# Fitting a minibinder to a MIP18 family-like domain

How does a small protein grip a surface that is partly greasy helix and partly exposed strand? Nonpolar side chains need close-fitting cover, while backbone groups and nearby charges need polar partners to replace the water they lose. This is the problem posed by a MIP18 family-like domain-containing protein from Verrucomicrobiota. All structures and binding effects described here are computed, and none has been measured.

Target sequence: MNPIETECWEELKCVYDPEIPVNIVDLGLVYAVEAETIEKGAIDITVTMTLTHPGCTMGPYIMAQAKDRLSAIPDVKNVTMELVWDPPWTQERLSEAGKMQLGLL

Starting minibinder, 84 residues: MSLKQKLMAAMFAVIMMLNPEARNPKFVVDEENIPVKKTSEKDLDKVIDEVAKEYGFSEKEKEELRKVVLEAYRKRLKEYEAQQ

Co-folded model of the target and the binder:
């Protein structure tokens, strides 16, 4: 994983679901992070993520926080948020840390 | 939460409500996906009202949301018309 993508994953661990007190990485909502260096050393980031269900009213809030945080990384010019529904999220996507925080272990 | 963060989240909600794609498993949440061909400013006002209500916006915050949504819509419409 290149250093910029590593930094992106670390920043996304600071983004929380306001209804579930677990960051979106440990929730398993983030499916992919891709960073591409473009002209003049500018960086484009694409985040592919889902939500726990299609009726999640806080989804736009979560995506806006993610975009805002990644946009603050030096040399990042664009952050694209891709919302996907396939594969659908299930509780099996929670990390071990996420399960511990929610008392599922 | 700052007004900037509230407006960004509300803008994403507006974009998502304007694009209910049941057959598309992937959607890019971006101002460029505001549908101008079949969406009027009246349609935008309806969606803005619904998002503002859901997010608990004051009338001042709702007007700020309206400004940013309409600016994005009119920019997209101008680009669309230039392609005709």
């Amino acid at each position: 994983m290149n250093p910029i993508e590593t930094e992106c994953w670390e920043e996304l661990k600071c983004v929380y679901d306001p209804e579930i007190p677990v960051n979106i990485v440990d929730l398993g909502l983030v499916y992919a992070v891709e960073a591409e260096t473009i002209e003049k050393g500018a960086i484009d980031i694409t985040v592919t993520m889902t939500l726990t269900h299609p009726g999640c009213t806080m989804g736009p809030y979560i995506m806006a926080q993610a975009k805002d945080r990644l946009s603050a990384i030096p040399d990042v010019k664009n952050v694209t948020m891709e919302l996907v529904w396939d594969p659908p999220w299930t509780q099996e996507r929670l990390s071990e840390a996420g399960k511990m925080q929610l008392g599922l272990l | 939460m700052s007004l900037k963060q509230k407006l960004m989240a509300a803008m994403f909600a507006v974009i998502m409500m304007l694009n209910p794609e049941a057959r598309n498993p992937k959607f890019v949440v971006d101002e460029e996906n505001i549908p101008v061909k079949k969406t009027s400013e009246k349609d935008l006002d309806k969606v803005i009202d619904e998002v503002a209500k859901e997010y608990g916006f004051s009338e001042k915050e709702k007007e700020e949301l309206r400004k940013v949504v309409l600016e994005a819509y009119r920019k997209r419409l101008k680009e669309y018309e230039a392609q005709q």

At the outset, the binder's first helix lies against target P60, Y61, M63, A64 and K67, and its short strand and flanking loops pair with the backbone of target M81, L83 and W85. Substitutions are always in the binder. Each variant is compared with the template, meaning the best design so far.

## E54→I

What is the verdict on E54→I? It is predicted to be detrimental. E54, in the binder's second helix, only grazes target T57, yet with isoleucine the binder cannot be placed reliably. So faint a contact does not explain the loss.

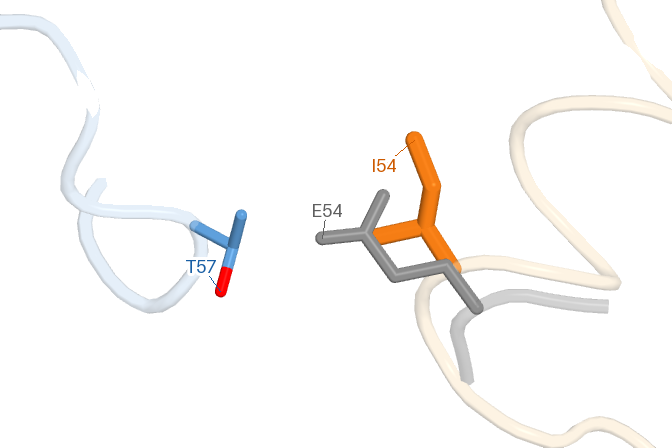
E54→I beside target T57, with the old side chain gray, the new one orange and target residues blue. Dashes in these pictures mark polar contacts in a single prediction; a bond that most other predictions lack is treated as absent in the text.

## V29→R

Does V29→R gain or lose affinity? It loses predicted affinity. This loop valine rests on target M63 and shares a backbone hydrogen bond with target M81. The variant has no dependable binding mode, perhaps because a long, charged side chain suits this nonpolar spot poorly.

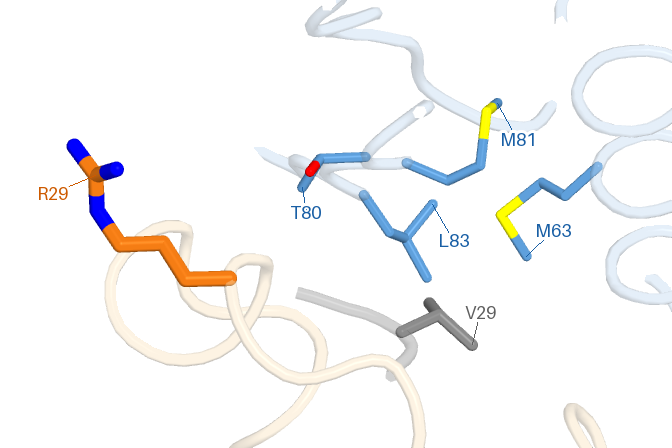
V29→R overlaid on the template's pose, near target M63, T80, M81 and L83.

## Y55→I

Should Y55→I bind worse than the template? Yes, weaker binding is expected. Y55, in the second helix, brushes target T57, P60 and Y61, and the variant's placement is uncertain. A shorter, branched side chain may fill this space less well than a ring.

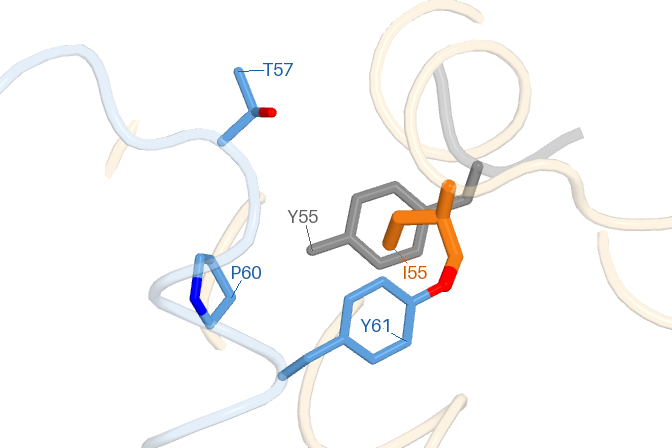
Y55→I beside target T57, P60 and Y61.

## F12→G + A13→E + M16→R + V28→R

Would you keep this variant or drop it? Drop it, since modelled binding suffers. In the first helix, F12 covers target P60, M63, A64 and K67, A13 meets P60, and M16 meets P60 and M63. Binder V28 only skims the target strand. No trustworthy complex emerges afterward. Removing a ring and bringing charges to a greasy patch are plausible causes, but their effects cannot be separated.

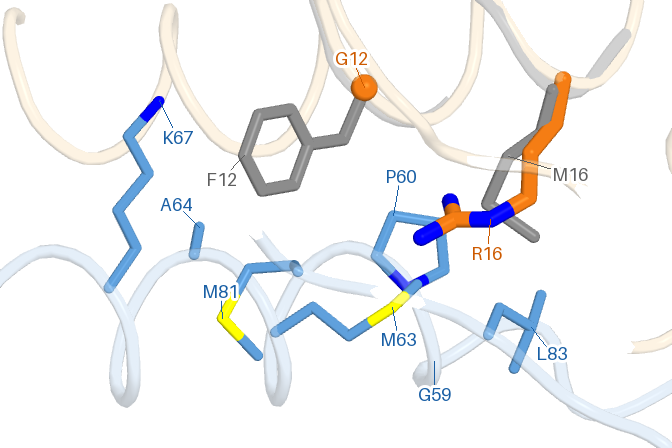
F12→G and M16→R overlaid on the template's pose, near target P60, M63, A64 and K67.

## M16→V + P25→V + F27→V + V28→Q

What is the verdict on these substitutions? They are computed to be detrimental. In the template, M16 sits against target P60 and M63, P25 and F27 make backbone hydrogen bonds to target W85 and L83, and V28 makes little contact. The variant's position is unclear, so the loss cannot be traced to a particular substitution.

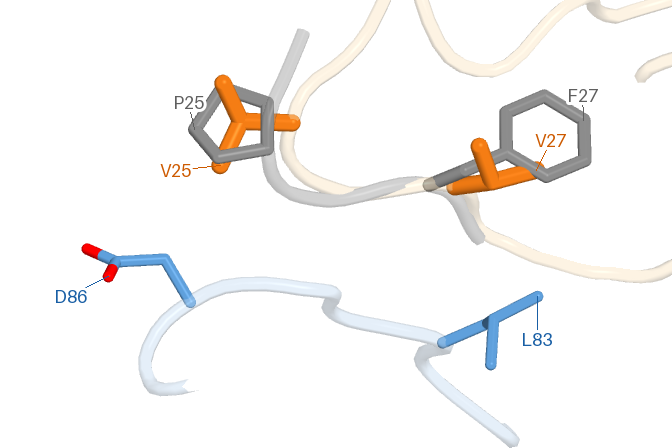
P25→V and F27→V with target L83 and D86.

## A9→F

Does A9→F raise or lower affinity? It lowers predicted affinity. A9, in the first helix, nestles against target Y61. With phenylalanine there is no convincing bound arrangement, which suggests too little room for a ring.

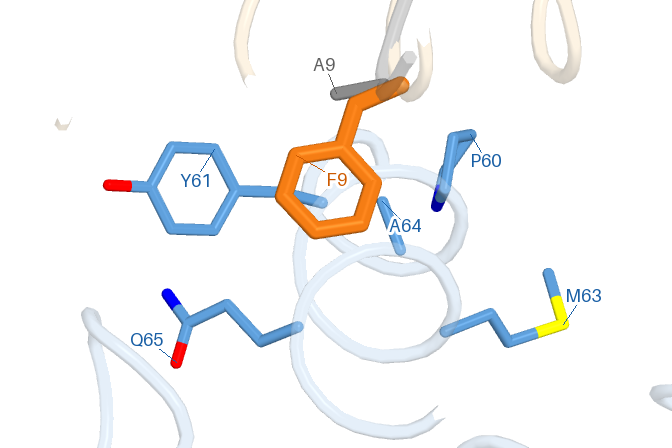
A9→F overlaid on the template's pose, near target P60, Y61 and A64.

## P25→G

Should we expect P25→G to bind worse? No, it is predicted to bind far better, and it becomes the template. The proline, in the loop just before the binder's strand, shares a backbone hydrogen bond with target W85. Glycine here only skims target L83, V84 and W85, but binder V28 now settles onto target T80. Glycine permits backbone angles that proline forbids, so it may let the strand seat more comfortably.

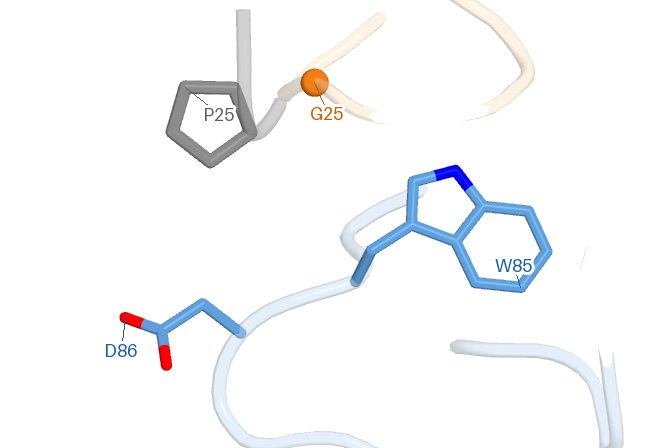
P25→G beside target W85 and D86.

## F12→L + F27→L

Is this pair worth keeping? No, predicted binding suffers greatly. L12 still meets target P60, M63 and A64 but no longer reaches K67, while L27 retains the backbone bond to target L83. Binder A22 loses its hydrogen bond to target W85, and V28 leaves target T80. New contacts from M16 to target L83 and R23 to target P54 apparently do not compensate. Either missing ring could be responsible.

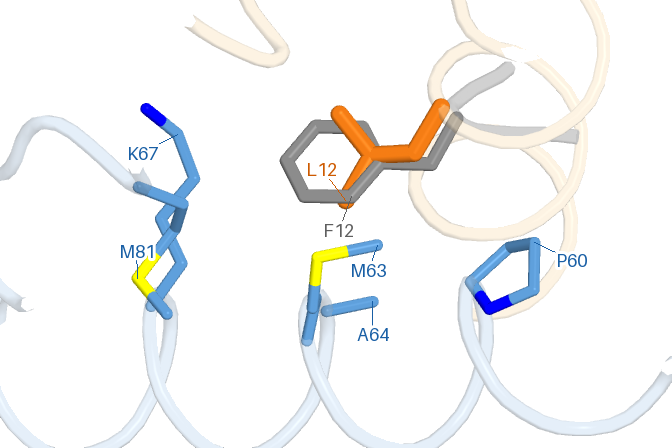
F12→L among target P60, M63, A64, K67 and M81.

## F12→A + E54→M

What is the verdict on F12→A + E54→M? The prediction is strongly detrimental. A12 holds only target P60, giving up M63, A64 and K67. M54 rests on target T57, as E54 does in this template, and binder Y55 gains a hydrogen bond to that threonine's backbone. The lost coverage at position 12 is the likelier cause, though it is not tested alone.

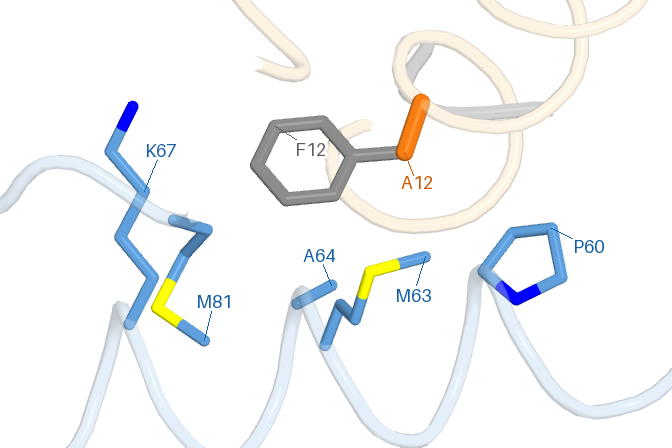
F12→A among target P60, M63, A64, K67 and M81.

## K26→R + Y55→F

Does this variant gain or lose affinity? It gains predicted affinity, and both substitutions join the template. On the strand, R26 preserves lysine's contacts with target E82 and V84, including the salt bridge to E82. F55 lies against target Y61, which the tyrosine only brushed. Losing the hydroxyl may let the ring settle, and arginine's broad charged group may suit glutamate, but the credit belongs to the pair.

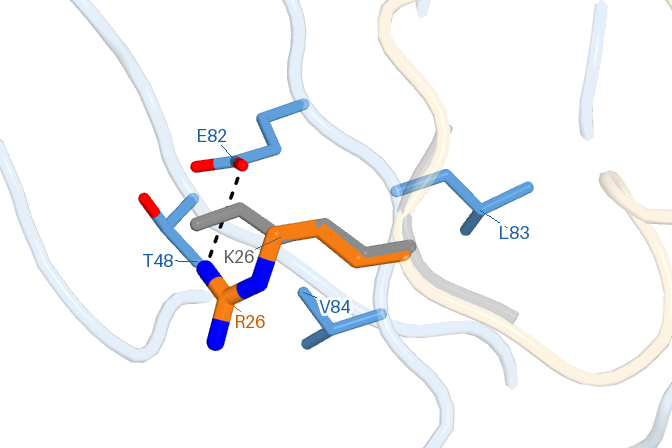
K26→R beside target T48, E82, L83 and V84.

## F27→T + F55→W

Should this variant bind worse than the template? Yes, it is expected to bind far worse. T27 keeps the backbone bond to target L83, while W55 meets target P60 instead of Y61. Packing is also lost between binder M8 and target K67, A9 and target Y61, and R26 and target E82. Such scattered losses suggest that the larger ring, the smaller strand residue, or both shift the binder.

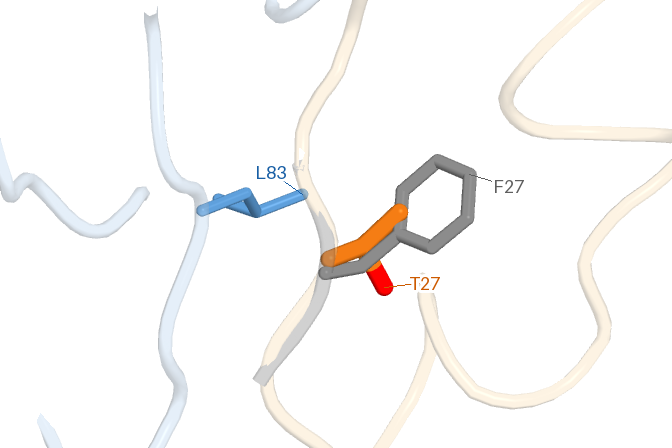
F27→T beside target L83.

## M16→Y + F27→R

Would you keep M16→Y + F27→R or drop it? Drop it, as computed binding falls sharply. In the template, M16 lies on target P60 and M63 and F27 pairs with the backbone of target L83, whereas the variant cannot be positioned with confidence. A rigid ring may crowd the space that flexible methionine fits, and arginine may be unwelcome beside leucine.

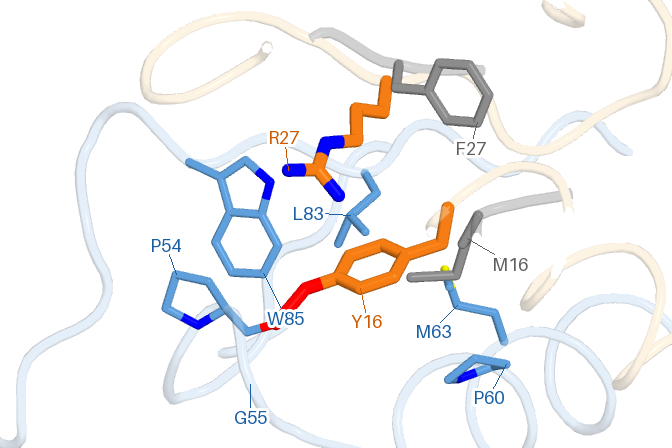
M16→Y and F27→R near target P60, M63, L83 and W85.

## Q5→I + F27→Y

What is the verdict here? The pair is predicted to be detrimental. In the first helix, Q5 hydrogen-bonds to target D68, which isoleucine can only lean against. Y27 keeps the backbone bond to target L83. Binder K4 gains a salt bridge to target D68 and A9 reaches target P60, but R26 loses its packing against target E82. A greasy group beside an acid, or the added hydroxyl, could be the cost.

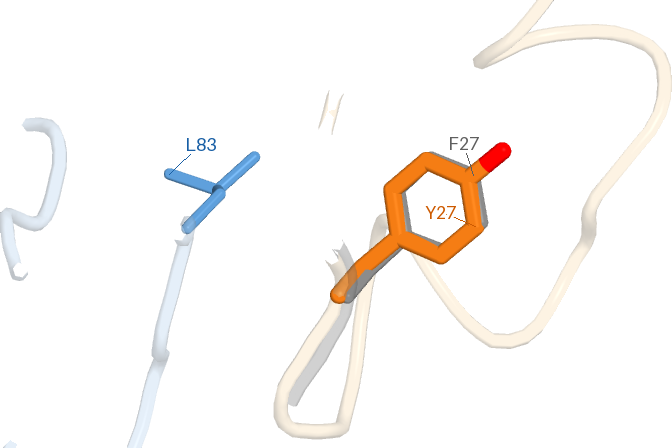
F27→Y beside target L83.

## Q5→S + R26→A + V28→A + F55→Y

Does affinity rise or fall with this set? Predicted affinity falls. S5 gives up the hydrogen bond to target D68, A26 the salt bridge to target E82 and packing against V84, and A28 the close fit with target T80 and E82. Y55 again only brushes target Y61. Every substitution thins a contact, so none can be singled out.

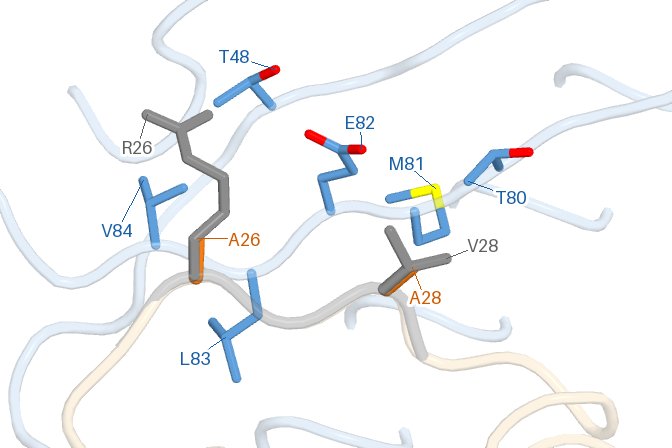
R26→A and V28→A along target T80, M81, E82, L83 and V84.

## V14→I + N24→S + E32→R + K38→R

Should these substitutions weaken binding? No, better binding is predicted, and all enter the template. Position 14 in the first helix and loop position 38 have no lasting target contact before or after. Loop residue S24 grazes target W85 as asparagine did, loop residue R32 newly grazes target T80, and V28 loses its packing against target E82. These contacts do not explain the gain.

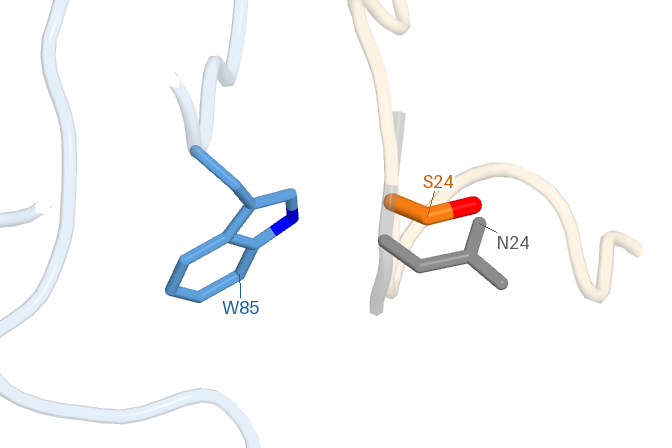
N24→S beside target W85.

## R23→G

Would you keep R23→G or drop it? Either would do, since predicted binding is about the same, and the template retains R23. This loop arginine hydrogen-bonds to the backbone of target P54. Glycine merely skims target P54 and W85, and binder V28 loses its fit against target T80. The lost contacts may be dispensable here, or offset by a freer loop.

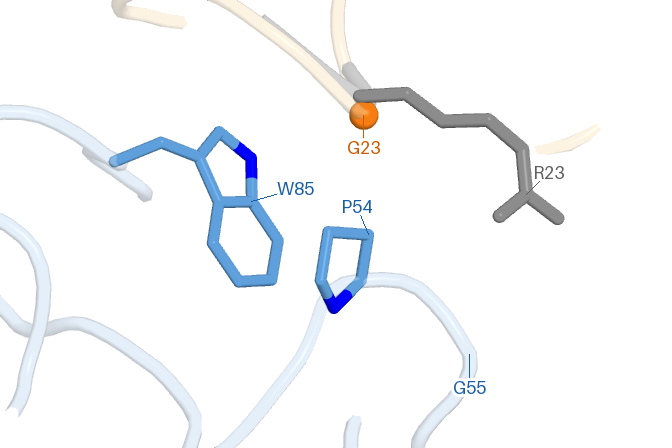
R23→G near target P54, G55 and W85.

## The resulting design

The best design carries V14→I + N24→S + P25→G + K26→R + E32→R + K38→R + Y55→F. It is predicted to bind far better than the start. Its interface is modelled with confidence and includes a backbone hydrogen bond between G25 and target W85.

Final sequence: MSLKQKLMAAMFAIIMMLNPEARSGRFVVDERNIPVKRTSEKDLDKVIDEVAKEFGFSEKEKEELRKVVLEAYRKRLKEYEAQQ

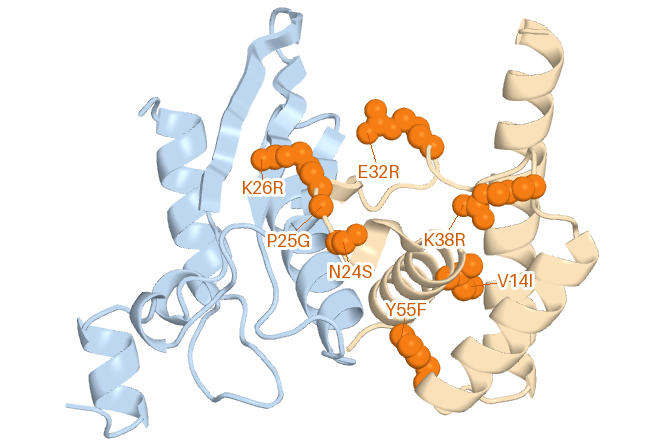
The final complex, with the target pale blue, the binder pale orange and side chains that differ from the start as orange spheres.

## What this target wants

On the target's helical patch, the predictions favor closely fitted nonpolar side chains. Binder F12 spans target P60, M63, A64, K67 and M81, flanked by flexible M8 and M16 and small A9 and A13, while F55 covers target Y61. The target's acids take polar partners: binder K4 and Q5 for D68, and a positive residue at 26 for E82.

Along the target strand, the predictions favor backbone pairing through binder positions 25, 27 and 29, with glycine rather than proline at 25, the clearest single gain. Valine suits 28 and 29. Phenylalanine is the safest choice at 27, since every replacement fares worse, though always alongside other substitutions.

The predictions argue against shrinking binder F12, putting a ring at 9, using isoleucine at 54 or 55, or directing charges at the greasy surface around target P60 and M63.